Client: The target is a bacterial GCN5 N-acetyltransferase: MSIVLEPIDPRGSDRDRLIEFFSENAFPFHANSGSRTPEQAAAFVDSAGFVGDGGAAFWVVDTECGRVGLVRFDDLGDDTPMFDLRLDERHRGRGLGVPTLRAVTDHLFTTTSANRFEGQTREDNIAMRTVFVRAGWSKEAHHRRAWPVGDGEARDAVGYAILREEWETGNSVPVRWDDFRA

The starting minibinder is: MIEIDYEEVRKILKEDPDISFDTLLEKYINSPSFKKKYGNIDEKTYKKVRRLVRIFYHIYVKPVDL

Predicted structure:
Amino acid sequence: MSIVLEPIDPRGSDRDRLIEFFSENAFPFHANSGSRTPEQAAAFVDSAGFVGDGGAAFWVVDTECGRVGLVRFDDLGDDTPMFDLRLDERHRGRGLGVPTLRAVTDHLFTTTSANRFEGQTREDNIAMRTVFVRAGWSKEAHHRRAWPVGDGEARDAVGYAILREEWETGNSVPVRWDDFRA
Amino acid sequence: MIEIDYEEVRKILKEDPDISFDTLLEKYINSPSFKKKYGNIDEKTYKKVRRLVRIFYHIYVKPVDL
Repeated sequence: MSIVLEPIDPRGSDRDRLIEFFSENAFPFHANSGSRTPEQAAAFVDSAGFVGDGGAAFWVVDTECGRVGLVRFDDLGDDTPMFDLRLDERHRGRGLGVPTLRAVTDHLFTTTSANRFEGQTREDNIAMRTVFVRAGWSKEAHHRRAWPVGDGEARDAVGYAILREEWETGNSVPVRWDDFRA
Repeated sequence: MIEIDYEEVRKILKEDPDISFDTLLEKYINSPSFKKKYGNIDEKTYKKVRRLVRIFYHIYVKPVDL
């Protein structure tokens, strides 16, 4: 198993594939959590909101399974870019998480001068949090009640990051929680 | 110091959960409550506001998900 990133051409050859991806999958941890109709997916794919601001999009390609998801990078000129990573429902829960996050991290640090790389996830997305930890990322933020809900209680969100130094050396730089006495 | 009004940001996001980041940031900075409290902001402050709104955008619209 090897993960490679293939650039997406959203206005050309990849447009129909993107419409299919966003109409055939639901993403329960996103603001727009339901499946889109093909028409809604086309509108989203054609919108300014899809590619991201100062960013790029790539297919996540497993050498054995083919296209298994996509990643969207944002703020590639910033010291701390961020990203959106989604797997096709058919490929979730199959051990692709850590190889995928490593390939995404390798791409970010090899193609930019950024010193930090950051992602946010919902507290209860245990699969994603496990992948962050196993790939050597550190929890840096806990945003209490940050995720909006309808009639229920708001959910917490958590931020994870990896430093260029950690990526280069393989060593962890500890997060200094509770580093003073109030 | 600017404190982000996350309830106002969440309101904008509920109206359009597929909103672009640039549109969200523009709507927020030009909202009546932001303008009343902070008026015009300099480039250094704008970068701080942008970063904080970017983080919240990724919590809600573009979380990392497997």

Consultant: Every structure and outcome here reflects a computed view of the interface, not a laboratory measurement.

Client: In the first round, how does predicted affinity change with P63T/L66E?

Consultant: Predicted affinity falls, so the starting design remains the running best. Binder Pro63 originally rests against target His30, and binder Leu66 sits among target Leu85, Leu87, Met128 and Val131. The mutant cannot be placed reliably, but a charge in that greasy pocket is plausibly costly.

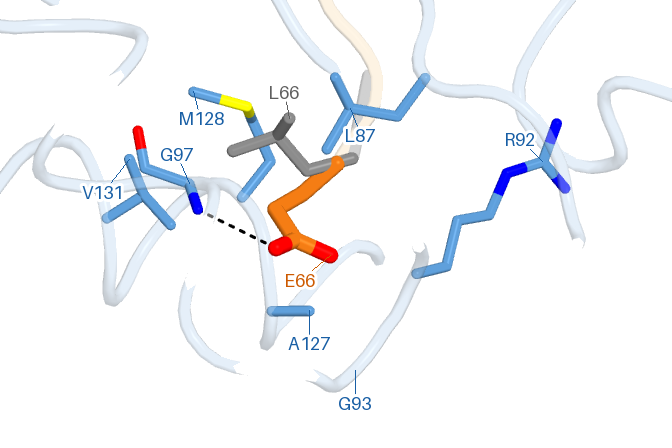
L66E near target Leu87, Met128 and Val131, with the old side chain gray, the new one orange and target residues blue. Throughout, dashed lines are the polar contacts of just the one model drawn; the description keeps to bonds found in a majority of the models.

Client: Does I59T/D65H improve, impair or maintain binding?

Consultant: It impairs predicted binding. The smaller Thr59 loses contact with target His143 and Ala146, plus a backbone hydrogen bond to target Trp147. Binder His65 touches more residues than the aspartate but gives up its hydrogen bond to target Asn125. Either mutation could be responsible.

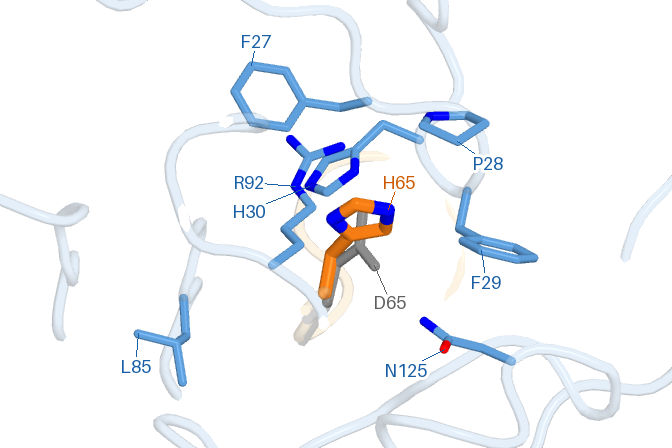
D65H beside target Phe29, His30 and Asn125.

Client: Would binding suffer with K14F/D18W?

Consultant: Yes, it is predicted to suffer. Binder Lys14 has no lasting target contact, while binder Asp18 hydrogen-bonds to target Asn32 and pairs with target Arg36. Tryptophan cannot keep that salt bridge, though without a dependable mutant structure the cause stays uncertain.

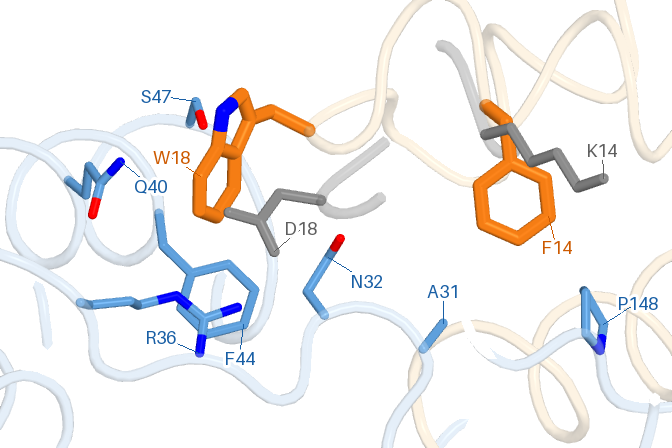
K14F/D18W with target Asn32, Arg36 and Phe44.

Client: What does D22N/R54K do to affinity?

Consultant: Predicted affinity rises, and both mutations enter the running best. Binder Asn22 replaces a like-charge encounter with target Asp53 by a hydrogen bond. In the binder's fourth helix, Lys54 keeps the salt bridge to target Asp75, trades target Asp74 for Asp78, and hydrogen-bonds to the target's Thr80 backbone. Both may suit this acidic surface better.

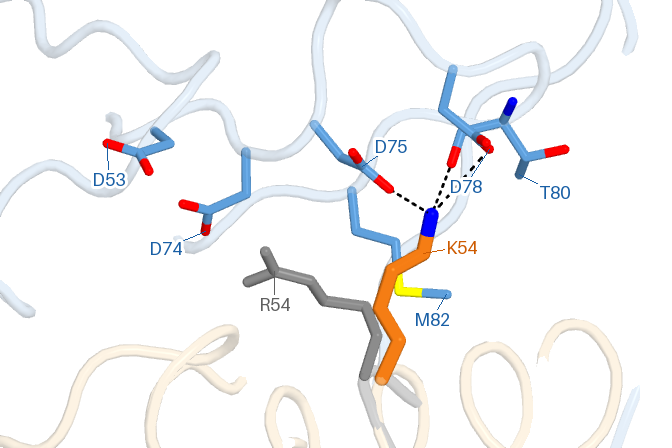
R54K among target Asp74, Asp75, Asp78 and Thr80.

Client: Is S20Q/D65L likely to help or hurt?

Consultant: It hurts predicted binding badly. Binder Gln20 gains a hydrogen bond to target Asp53. In the binder's tail, Leu65 keeps the backbone pairing with target Leu85 but loses hydrogen bonds to target His30 and Asn125, which may outweigh that gain.

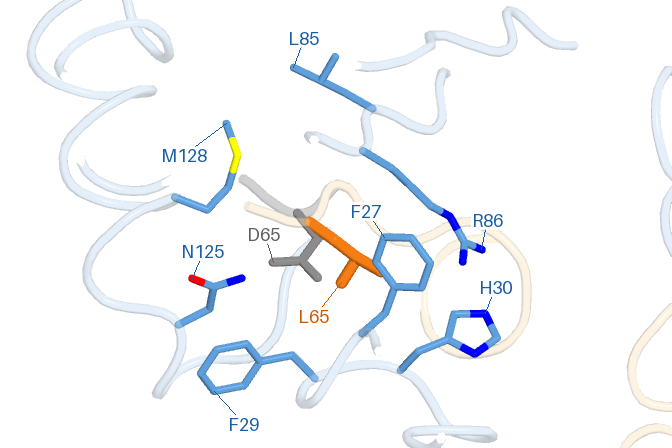
D65L near target His30, Leu85 and Asn125.

Client: Would D18N/K54A weaken binding?

Consultant: Yes, the predicted loss is large. Binder Asn18 keeps target Phe44 as a neighbor and adds Ser47. Binder Ala54 forfeits the bonds to target Asp75, Asp78 and Thr80, which seems the likelier cause.

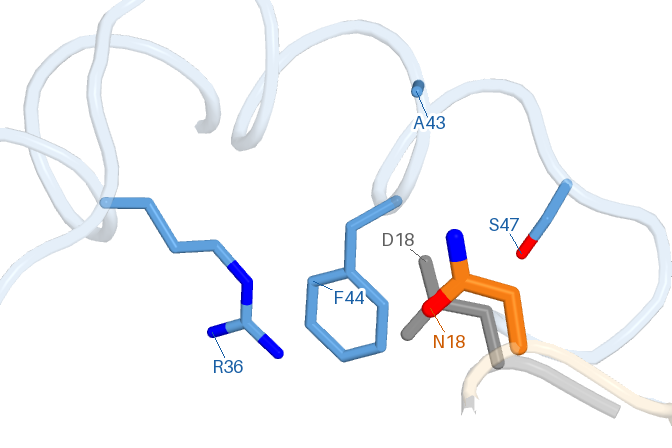
D18N beside target Phe44 and Ser47.

Client: How does affinity respond to K54R/L66F?

Consultant: Computed affinity falls. Binder Arg54 reproduces the lysine's contacts, and binder Phe66 keeps the leucine's while reaching target Thr100. Elsewhere, binder Lys62 loses a hydrogen bond to target Gly49. The ring may crowd the pocket, but the contacts offer no clear explanation.

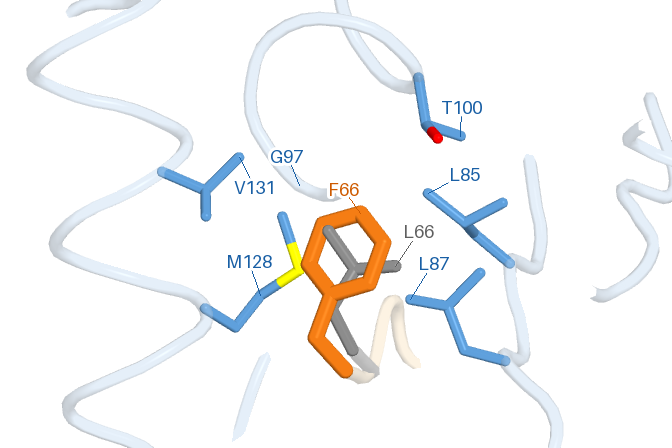
L66F among target Leu87, Thr100, Met128 and Val131.

Client: What is your estimate for R50E/K62E?

Consultant: Binding is expected to weaken. Binder Glu50 loses the arginine's salt bridge to target Asp75. Binder Glu62 pairs with target Arg72, but sacrifices the bridge to target Asp74 and puts negative charge beside both Asp74 and Asp84. This patch appears to prefer positive partners.

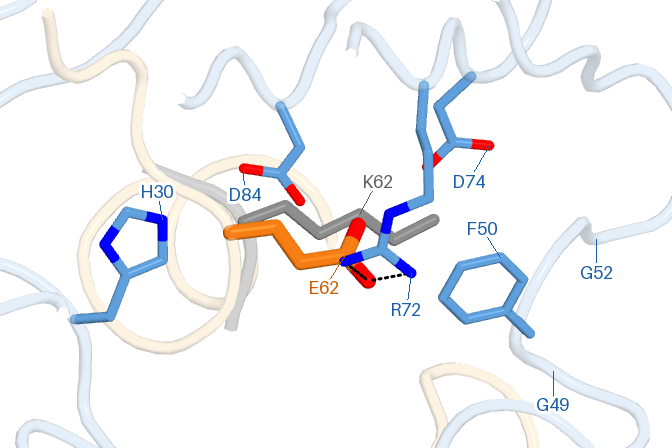
K62E near target Arg72, Asp74 and Asp84.

Client: If R10Y/D18N were made, would binding suffer?

Consultant: No, predicted binding improves, and both mutations carry forward. In the binder's first helix, Tyr10 lies against target Pro148 as the arginine does, perhaps with a better fit between rings. Binder Asn18 again adds target Serine contact at Ser47. Its presence here suggests that K54A drives the earlier D18N/K54A loss.

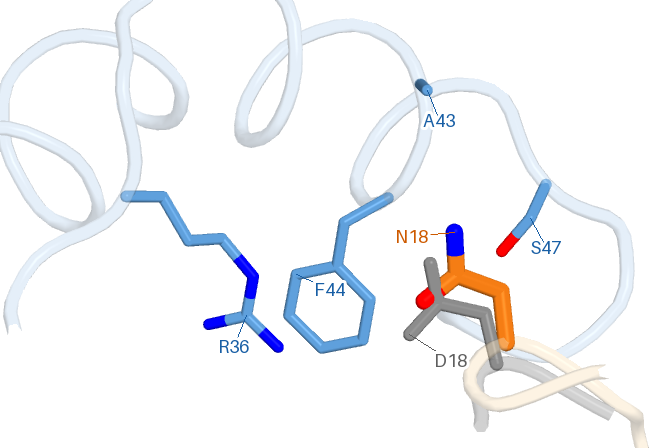
D18N with target Arg36, Phe44 and Ser47.

Client: Which way does affinity move with N18W/R50Q?

Consultant: Predicted affinity drops sharply. In the running best, Asn18 touches target Phe44 and Ser47, and Arg50 pairs with target Asp75. The mutant has no trustworthy placement, so excess bulk at 18 and lost charge at 50 are only possible reasons.

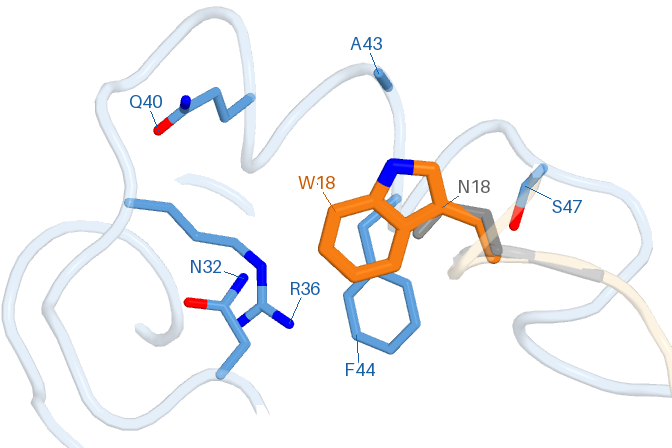
N18W near target Phe44 and Ser47.

Client: Does I55P/L66M strengthen or weaken binding?

Consultant: It greatly weakens modelled binding. Binder Met66 retains the pocket contacts, but binder Pro55 exchanges target Gln120 and His143 for Met82. Proline may distort the fourth helix, consistent with binder Arg51 losing its salt bridge to target Glu118.

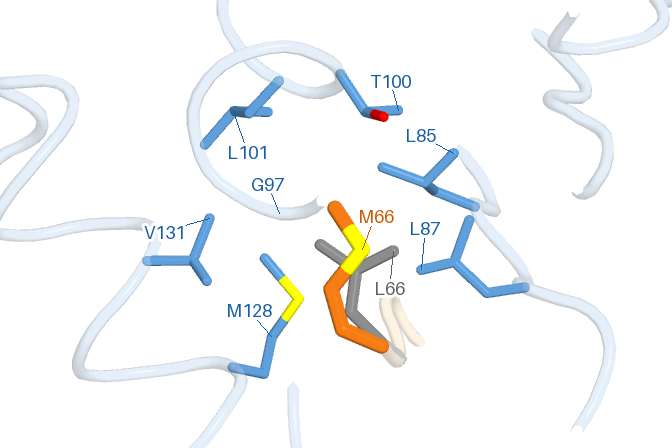
L66M among target Leu85, Leu87, Thr100 and Met128.

Client: Would R51M/D65P cost any affinity?

Consultant: Yes, a great deal in the prediction, and the binder's position becomes uncertain. Methionine cannot reproduce binder Arg51's salt bridge to target Glu118. Proline lacks both binder Asp65's carboxylate and its backbone NH, so it could disrupt bonding to target His30, Asn125 and Leu85.

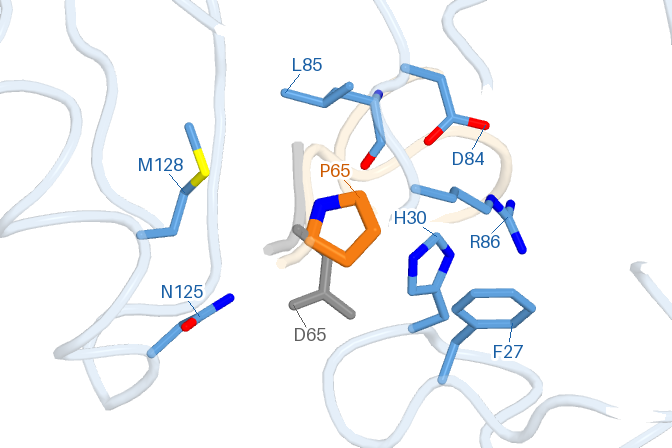
D65P beside target His30, Leu85 and Asn125.

Client: What change in affinity follows K62G/P63T?

Consultant: Predicted affinity declines. Binder Thr63 keeps the proline's neighbors, target His30 and Trp147, and adds a backbone hydrogen bond to His30. Binder Gly62 only grazes the surface, loses the salt bridge to target Asp74 and may loosen the tail.

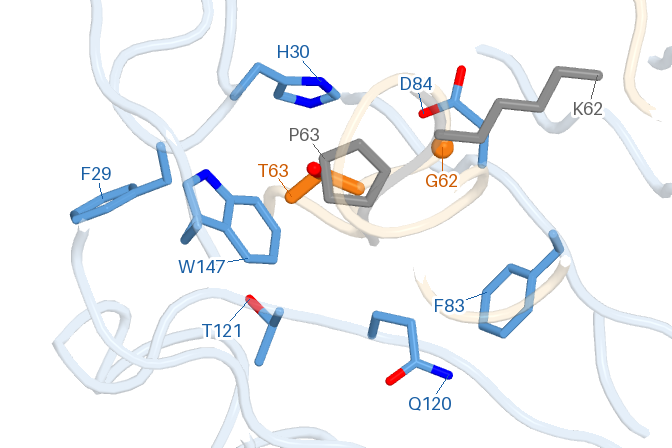
K62G/P63T with target His30, Asp84 and Trp147.

Client: Should Y10I/R50M improve, impair or maintain binding?

Consultant: It is expected to impair binding severely. Binder Ile10 still meets target Pro148, but binder Met50 loses the link to target Asp75. Binder Lys54 also lets go of target Asp78 and Thr80, suggesting wider disruption of this charged patch.

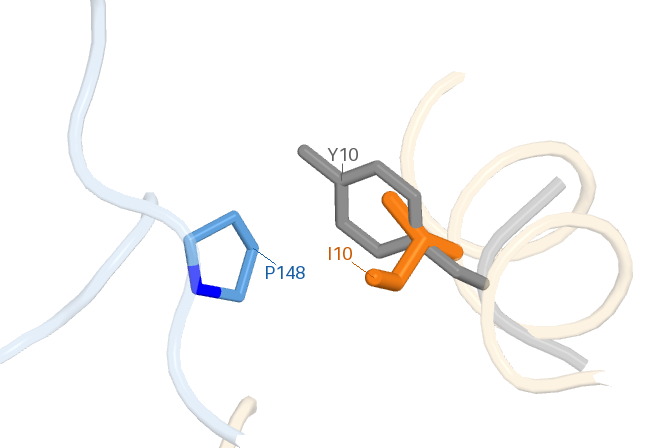
Y10I beside target Pro148.

Client: Would binding suffer with Y6R/R51Y?

Consultant: No, it is predicted to improve, making this the running best. Binder Arg6 reaches target Ala146, whereas the tyrosine has no stable partner. Binder Tyr51 lies against target Thr80 and Met82 and hydrogen-bonds to target Arg116 and Glu118. The old arginine attracts Glu118 but faces Arg116's like charge, so a neutral hydroxyl may suit the pair better. Either mutation could contribute.

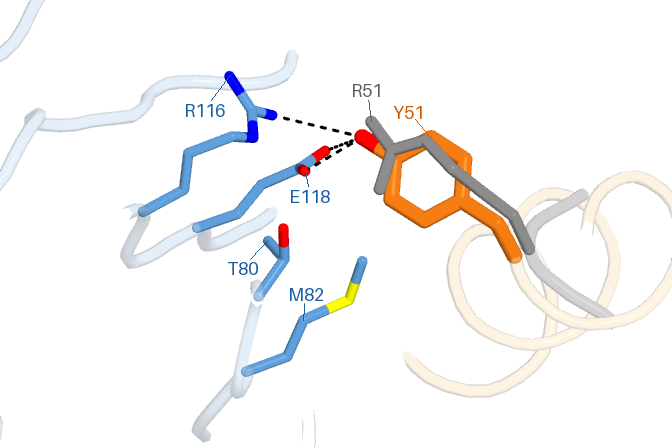
R51Y among target Thr80, Met82, Arg116 and Glu118.

Client: How does I55V/V64P affect affinity in this round?

Consultant: Computed affinity falls. Binder Val55 still touches target Gln120 and adds His143. Binder Pro64 loses backbone hydrogen bonds to target Gln120 and Thr121, along with contacts to target Leu85, Gly119 and Phe132, probably weakening the tail's hold.

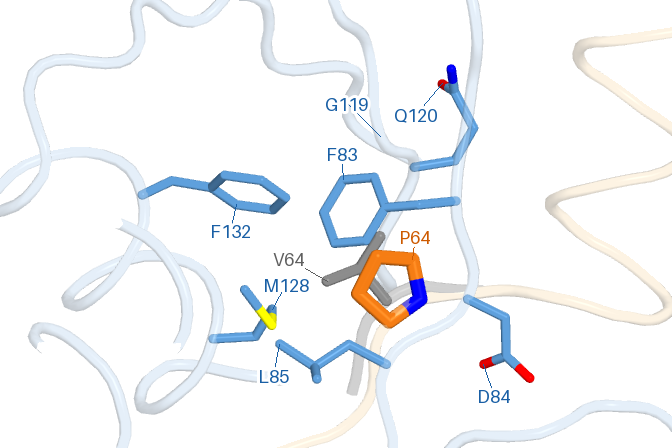
V64P near target Phe83, Gln120, Met128 and Phe132.

Client: Does R6G/D65L help or hurt?

Consultant: It hurts predicted binding greatly. Binder Gly6 loses target Ala146, and binder Tyr10 leaves target Pro148. Binder Leu65 again lacks the hydrogen bonds to target His30 and Asn125. That repetition points toward the aspartate mattering, although it is never mutated alone.

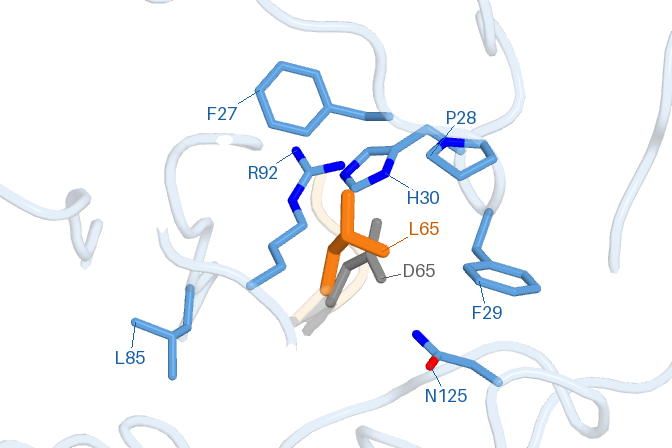
D65L with target Phe29, His30, Leu85 and Asn125.

Client: Which design is best overall?

Consultant: The one carrying Y6R/R10Y/D18N/D22N/R51Y/R54K: MIEIDREEVYKILKEDPNISFNTLLEKYINSPSFKKKYGNIDEKTYKKVRYLVKIFYHIYVKPVDL

Its predicted binding is far better than the starting design's, and its interface is modelled with confidence.

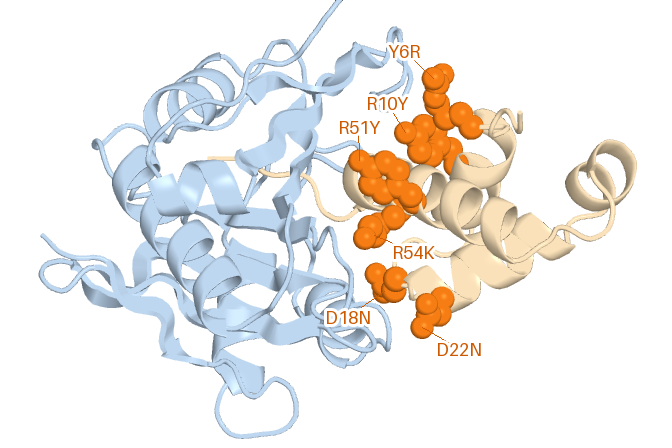
The final complex, with the target pale blue, the binder pale orange and side chains that differ from the start as orange spheres.

Client: What does this target want from a binder?

Consultant: The predictions favor an interface carried by the binder's fourth helix and tail, though paired mutations make each individual preference an inference.

They favor positive Arg50, Lys54 and Lys62 on the binder, facing target Asp74, Asp75 and Asp78. Binder Tyr51 offers a neutral, polar aromatic to target Arg116 and Glu118, binder His58 hydrogen-bonds to target Asp74, and binder Ile59 supplies hydrophobic bulk near target Trp147.

In the tail, they favor aliphatic Val64 and Leu66 in the greasy region around target Met128, with binder Asp65 hydrogen-bonding between them and a backbone able to pair with target Gln120 and Leu85. At the edges, the favored binder has Arg6 and Tyr10 near target Ala146 and Pro148, and small neutral amides at 18 and 22.

The predictions argue against removing or reversing the binder's positive charges at the acidic patch, replacing Asp65, or introducing tryptophan at 18, proline at 55 or 64, or a charged or longer side chain at 66.